# Side-chain swaps in a minibinder for a bacterial PEP-CTERM protein

The target was a bacterial PEP-CTERM protein-sorting domain-containing protein.

Target sequence: MAFCIGAGTAEATLIGDDVIVRHYEPDGTTVSIQVGVSSPSTTVTADDSDTVIAYGGYPYGYKVNVGADTILVDFDYLFDASGTWWDSYTTVVFNPDTSNFEVLNNPVAFNGLGVSGLDDSSGNPLQGVTVDTNMAGWNTSMLSFGSDYALFDWKGLSFNTGTYFNATLDFSGSTSVPEPSTLLLIGGGLACFGAWRRLSAKS

Starting binder, 72 residues: MKKFTEEELKELAKRLYKIIKSINEPVIVVFPLGKGQILVYYIPVEDIPKVTEEDALAMMREFQKKREEVAQ

Predicted structure:
Amino acid sequence: MAFCIGAGTAEATLIGDDVIVRHYEPDGTTVSIQVGVSSPSTTVTADDSDTVIAYGGYPYGYKVNVGADTILVDFDYLFDASGTWWDSYTTVVFNPDTSNFEVLNNPVAFNGLGVSGLDDSSGNPLQGVTVDTNMAGWNTSMLSFGSDYALFDWKGLSFNTGTYFNATLDFSGSTSVPEPSTLLLIGGGLACFGAWRRLSAKS
Amino acid sequence: MKKFTEEELKELAKRLYKIIKSINEPVIVVFPLGKGQILVYYIPVEDIPKVTEEDALAMMREFQKKREEVAQ
């Protein structure tokens, strides 16, 4: 006897979900003080009405639109802007005992975009991220992601108003745990009075 | 604790100003105040051209004022 449980998975999409869009620097867990996002918490729509602005003073500005399975970044926001994302910062420490300034250079561990809340409307985890960009020098070692977030590092890279950075999100993972086909015993068994017990998928 | 004269603060401010103007990346200026306290200024890249000697002098004066307050 065969049990057949038809459970369709919902289409993977971010439409209708709330996401959080932020710029991070000088590391991937520090929300940037310099680069602010206009509406960091936003509900994803099918059109571009959920586009948010990141702005950190000229020339640092860009637009972000999260779609059903995309994150679209367009650097055409500020007039004639071009720039390079900084990959270091300087600390100047005064020593009042010696009356001297010590100048220290510190590496930036991360300078770029982070988006969270990326589990789809059915709760499927993020399984992959693919990037299409004309940002010279960017490569997949500058990408990290988890089950519900993606981080795109841009430190040391240049942009201009023609720069785009477009991510496609993959939520299609095999769920290897369908409810077992532990469903009903159906058939021409003996007359056990049709007292069907609800068979629940276990595990 | 050394208390800097106004003339010393002005000279230190000129040096701080020159250091800040020589930098092409974000700048954090740190003044230790004692008792584990610090005074910090964050200067974004685009603000570096806007920094004046008067700004640097204001930083030095605030450092001395707050350092004296902490010492009490």

All structures and binding effects here are computational predictions, with no experimental measurements behind them.

## The binder's first strand and its neighbors

The first variant was Leu16→Ala + Ile28→Asp. In the binder's first helix, Leu16 rested against target Phe101. In its first strand, Ile28 touched target Tyr89 and made backbone hydrogen bonds with Thr90 and Val92. With both swaps made, predicted binding stayed put. Ala16 still reached Phe101, while Asp28 kept the old contacts and added target Thr91. Backbone pairing needs no particular side chain, which may explain the tolerance.

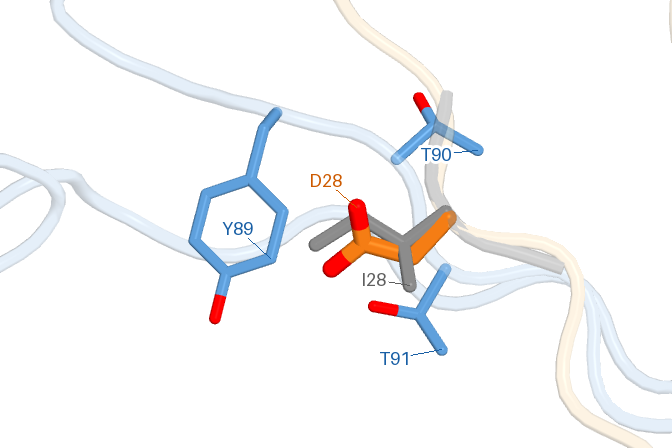
Ile28→Asp beside target Tyr89, Thr90 and Thr91, with the old binder laid onto the new pose, the old side chain gray, the new one orange and target residues blue. Dashes in these pictures mark polar contacts in a single prediction; only those that persist from model to model count as bonds in the text.

Ile28→Phe put an aromatic ring in that same spot beside target Tyr89. When it was modeled, the complex was essentially unaffected. Phe28 had the same partners as isoleucine, so the ring apparently found nothing new to hold.

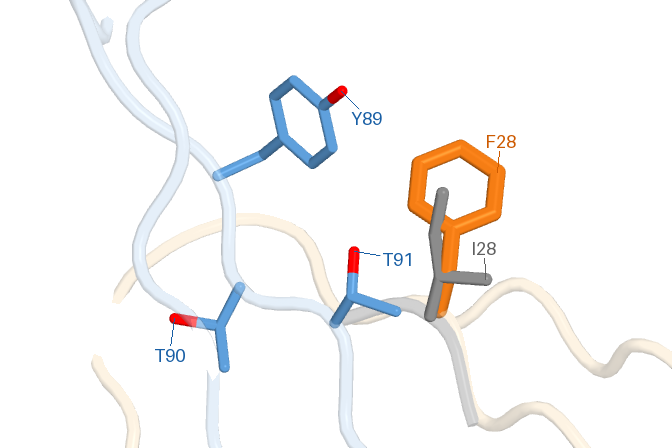
Ile28→Phe with target Tyr89, Thr90 and Thr91.

Glu25→Arg reversed a charge in the loop leading into that strand. The glutamate had hydrogen-bonded to target Ser88 and Thr90 and leaned on Tyr89. Predicted binding was preserved. Arg25 held on only to Ser88, suggesting that the glutamate's other contacts added little net benefit.

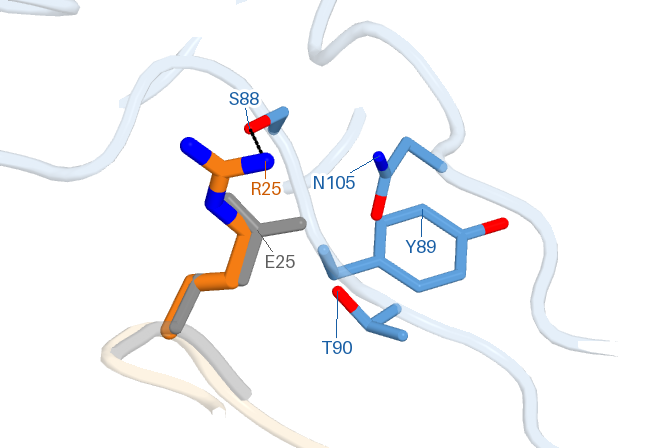
Glu25→Arg among target Ser88, Tyr89, Thr90 and Asn105.

## Around target Phe94 and the binder's helices

In Phe31→Leu + Glu46→Arg, the first swap replaced a strand residue lying against target Phe94. The second replaced a glutamate in the binder's second helix that hydrogen-bonded to target Gln34 and touched Gly57. Computed binding moved neither up nor down. Leu31 still covered Phe94, and Arg46 stayed beside Gly57 while bonding to the backbone of Gln34. Each seemed an adequate stand-in, and the starting binder remained the best design so far.

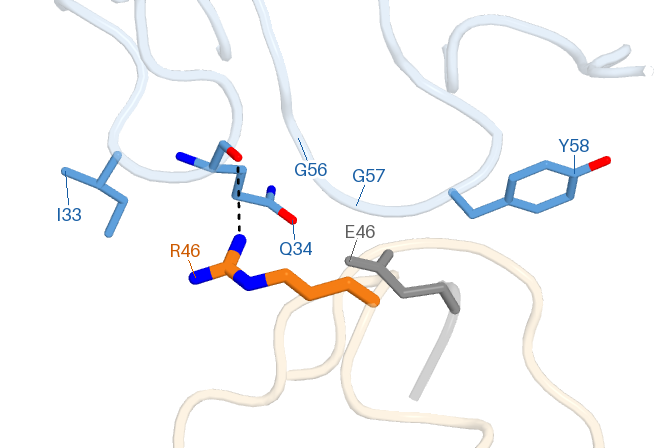
Glu46→Arg near target Ile33, Gln34, Gly56, Gly57 and Tyr58.

Val70→Ala trimmed a residue in the binder's third helix that had no lasting contact with the target. The predictions classed it as neutral for affinity. Alanine was also out of reach, so the interface probably felt little difference.

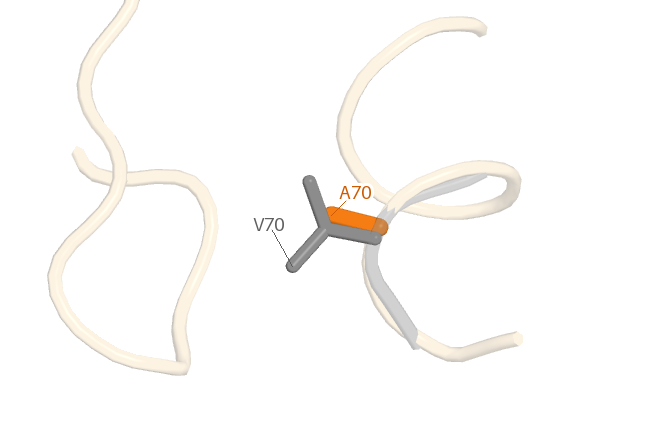
Val70→Ala, with no target residue close enough to be drawn.

Leu12→Ile reshaped a first-helix side chain that touched target Phe94 and Ser99. With this swap, expected binding held level. Ile12 kept both neighbors and also reached target Phe101, but exchanging such similar hydrophobic groups apparently mattered little.

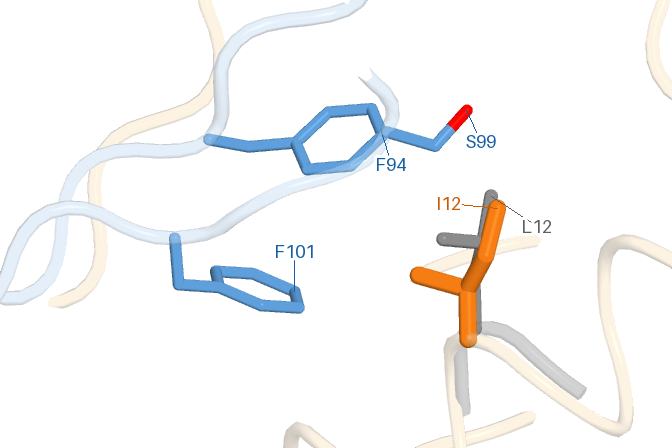
Leu12→Ile facing target Phe94, Ser99 and Phe101.

Farther along that helix, Ile19→Asp placed a charge where isoleucine had nestled against target Val92, Phe101 and Val103. The modeled complex was about as stable as before. Asp19 only grazed those residues, and the binder settled into a different position. A carboxylate is a poor match for such a greasy patch, and the contacts did not explain why it cost so little.

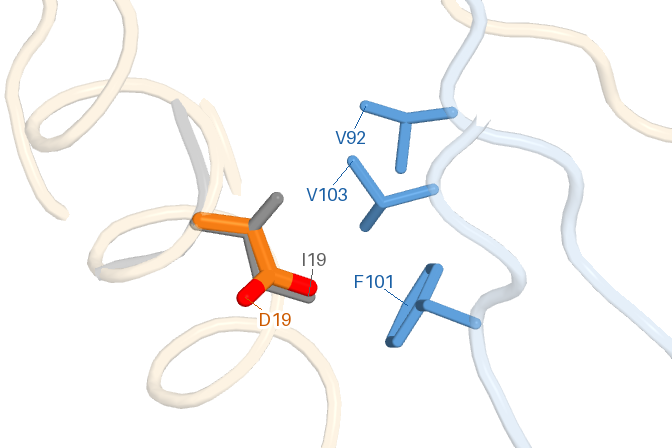
Ile19→Asp near target Val92, Phe101 and Val103, with the old binder laid onto the new pose.

Next came Val30→Ala + Phe63→Tyr. The binder's Val30 paired its backbone with target Val92 and Phe94 and touched Val93, while Phe63, in the third helix, met target Phe94 and Pro96. The variant retained its predicted binding. Ala30 lost Val93 and Tyr63 lost Pro96, and binder Pro32 traded Pro96 for Val93. The backbone bonds survived, perhaps enough to hold the strand in place.

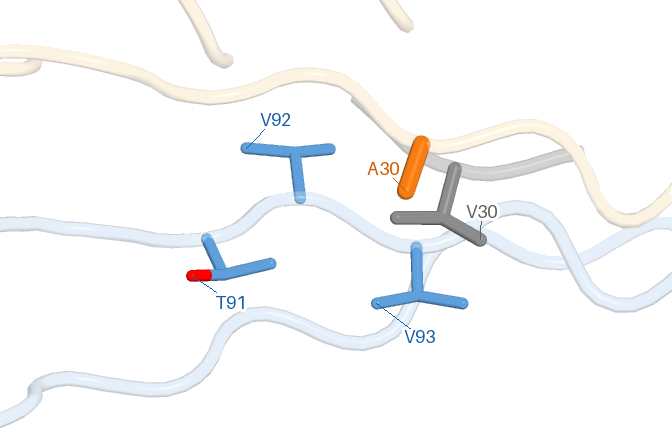
Val30→Ala alongside target Thr91, Val92 and Val93.

Leu16→Thr + Phe31→Leu shrank the binder side chains resting on target Phe101 and Phe94, respectively. Predicted binding showed no clear trend in either direction. Both replacements still reached their rings, although binder Arg15 lost its hydrogen bond to target Asn100. As in the earlier variants, neither position seemed to need its original bulk. No swap had yet been carried forward.

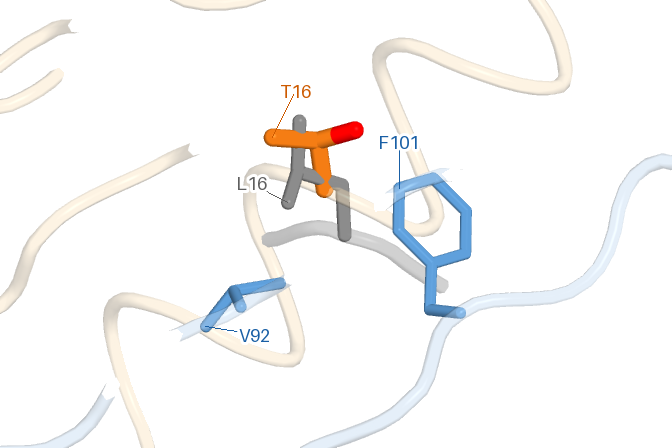
Leu16→Thr beside target Val92 and Phe101.

## The binder's loop and its first two helices

Glu25→Arg + Glu46→Gln removed the binder carboxylate bonded to target Ser88 and Thr90, along with the one bonded to target Gln34. This pair came out as affinity-enhancing in the predictions and became the best design so far. Arg25 formed a salt bridge with target Asp87. Gln46 kept the bond to Gln34 and added one to the backbone of target Gly56. Since Arg25 alone had been neutral, glutamine was the likelier contributor, though the salt bridge was also new and the swaps may have worked together.

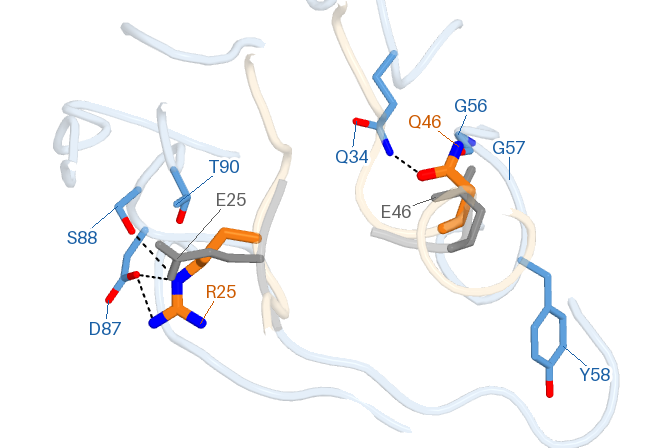
Glu25→Arg + Glu46→Gln with target Gln34, Gly56, Gly57, Asp87, Ser88 and Thr90.

On that background, Arg25→Trp replaced the loop residue engaging target Asp87 and Ser88. With this swap, predicted binding went up, and Trp25 was carried forward with Gln46. The salt bridge was gone, but tryptophan lay across target Ser88, Tyr89 and Thr90 and hydrogen-bonded to Thr90. A broad, rigid ring with a hydrogen-bond donor probably suited this strand surface better than a flexible, charged chain.

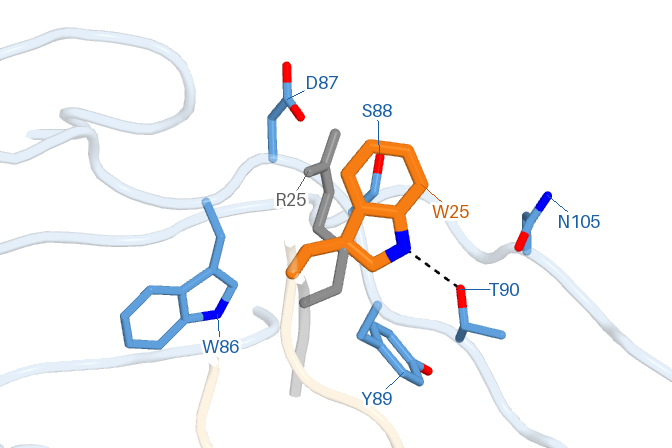
Arg25→Trp with target Trp86, Asp87, Ser88, Tyr89, Thr90 and Asn105.

Gln46→Glu restored the original acid where the binder's glutamine bonded to target Gln34 and the Gly56 backbone. When this was modeled, the complex was strongly destabilized, so Gln46 stayed. Glu46 still bonded to Gln34 and touched Gly57, but lost the link to Gly56. The two side chains are nearly the same shape, yet only glutamine can normally donate a hydrogen bond to a backbone carbonyl, a likely reason for the gap. Donating alone may not suffice, since Arg46 had brought no gain and had not bonded to Gly56.

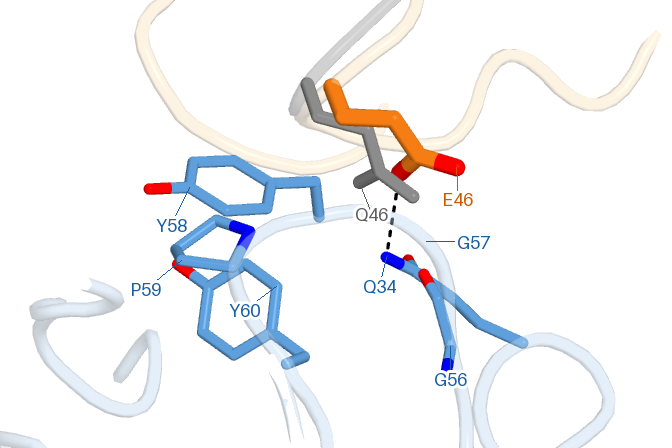
Gln46→Glu near target Gln34, Gly56, Gly57, Tyr58 and Tyr60.

Leu12→Glu introduced an acid at the first-helix position touching target Phe94 and Ser99. Computed binding was largely unchanged, and the swap was not kept. Glu12 touched the same residues, perhaps using its methylene groups while leaving the charge exposed to water.

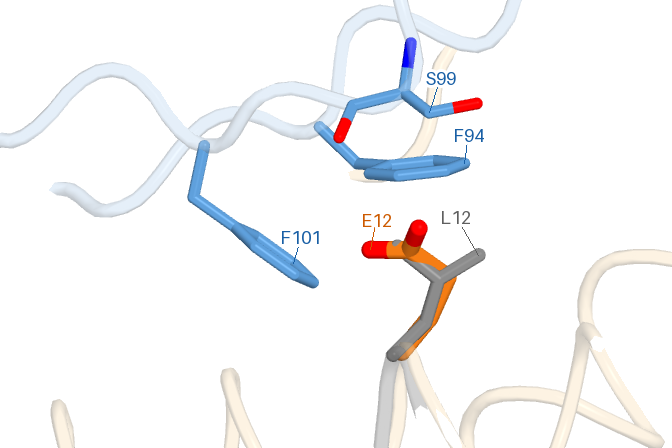
Leu12→Glu facing target Phe94, Ser99 and Phe101.

Val45→Glu + Gln46→Glu put adjacent acids in the binder's second helix, where Val45 had touched target Tyr60 and Gln46 had bonded to Gln34 and Gly56. Predicted binding headed sharply downward, and the pair was dropped. Glu45 hydrogen-bonded to Tyr60, while Glu46 gave up both of glutamine's bonds and moved toward target Tyr58 and Pro59, bonding to the Tyr58 backbone. Glu46 alone had already caused a large fall, so Glu45 could not be blamed, though it evidently offered no rescue.

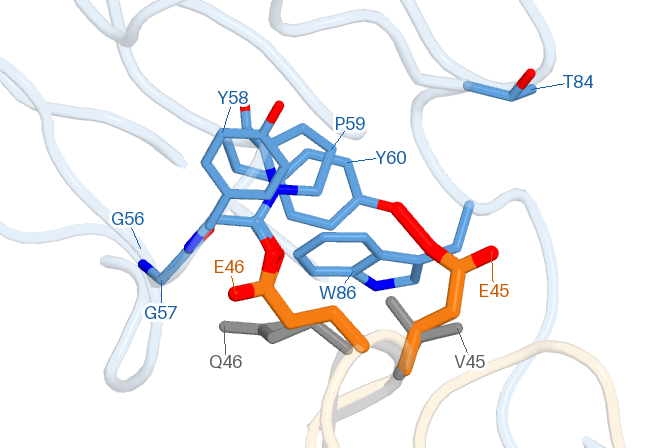
Val45→Glu + Gln46→Glu near target Gly56, Gly57, Tyr58, Pro59 and Tyr60.

## The paired strands and their surroundings

Leu12→Asn + Ile28→Trp changed the binder's helix residue beside target Phe94 and Ser99 and its strand residue beside target Tyr89. The predictions classed this variant as raising affinity, making it the best design so far. Asn12 touched Phe94 and Phe101. Trp28 preserved the backbone pairing and spanned target Ile33, Tyr89 and Thr91. Neither aspartate nor phenylalanine had reached Ile33, so the larger ring's reach was a plausible cause. Neither swap was tried alone, however, and both went forward.

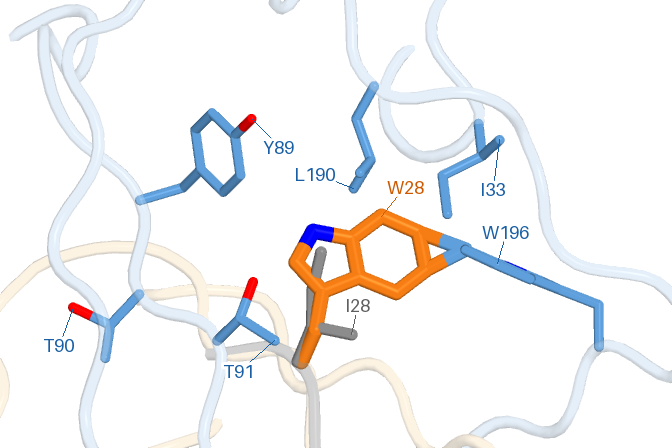
Ile28→Trp near target Ile33, Tyr89, Thr90, Thr91 and Trp196, with the old binder laid onto the new pose.

Val29→Trp + Gln46→Ile enlarged a binder strand residue that just brushed target Val92 and replaced the glutamine that bonded to target Gln34 and Gly56 and now touched Tyr60. With both swaps made, predicted binding fell steeply, and neither was kept. Trp29 pressed against Val92, Ile46 had no stable target partner, and the binder moved, its Ile19 and Ile23 losing contacts. Isoleucine's inability to form side-chain hydrogen bonds fitted the earlier results at position 46, but the bulk of Trp29 could also have been responsible.

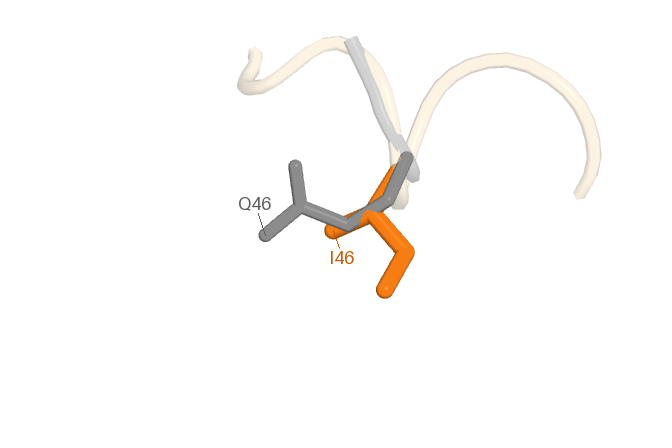
Gln46→Ile with the old binder laid onto the new pose and no target residue close enough to be drawn.

Val51→Met lengthened a binder loop residue that touched Leu199, near the target's C-terminus. The modeled complex was about equally stable, and the swap was set aside. Met51 no longer held Leu199, suggesting that this contact was dispensable.

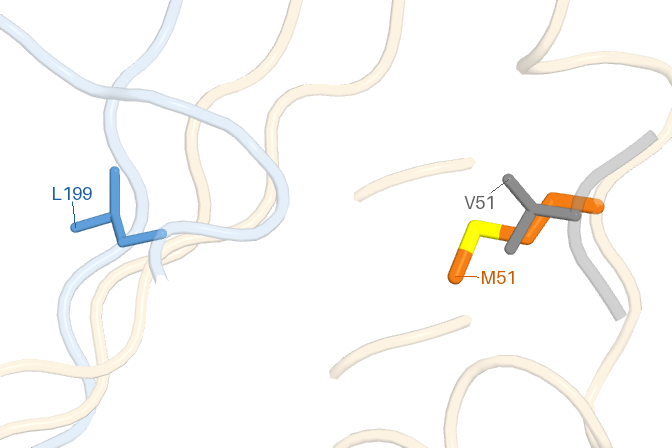
Val51→Met beside target Leu199.

## What this target wants from a binder

The best design overall carried Leu12→Asn + Glu25→Trp + Ile28→Trp + Glu46→Gln. It was predicted to bind far better than the starting binder, with a confidently modeled interface.

Final binder: MKKFTEEELKENAKRLYKIIKSINWPVWVVFPLGKGQILVYYIPVQDIPKVTEEDALAMMREFQKKREEVAQ

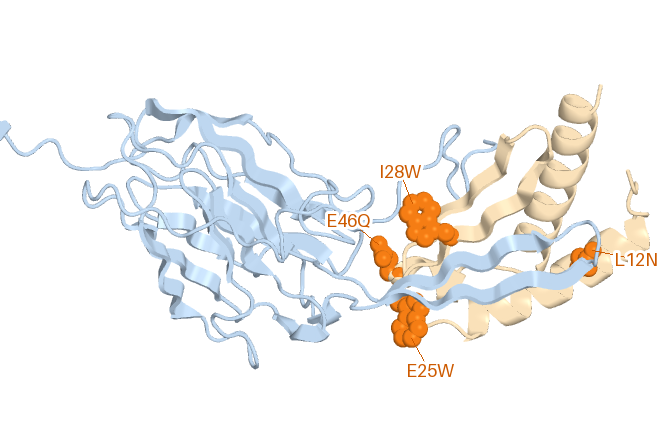
The whole final complex, with the target pale blue, the binder pale orange and the side chains that differ from the start as orange spheres.

The predictions favored a binder built around strand pairing, with the backbone of binder residues 26, 28 and 30 hydrogen-bonded to target Thr90, Val92 and Phe94. The clearest side-chain preferences, each isolated by a single swap, were tryptophan at binder position 25, lying across target Ser88 to Thr90, and glutamine at 46, linking target Gln34 to the Gly56 backbone. Tryptophan at 28, reaching target Ile33, was favored too, but only demonstrated together with Asn12.

The target's hydrophobic face around Phe94 and Phe101 was mostly covered by nonpolar binder residues, yet it was forgiving: positions 12, 16, 19, 31 and 63 accepted substitutions at little predicted cost. In the final model, the binder's second strand also paired with target Arg197, and binder Glu62 formed a salt bridge with that residue, though no swap tested either contact.

Above all, the predictions argued against glutamate at binder position 46, and against combining isoleucine there with tryptophan at 29. They favored keeping the strands paired, laying broad aromatic side chains around target Tyr89 and offering a neutral amide to target Gln34 and Gly56.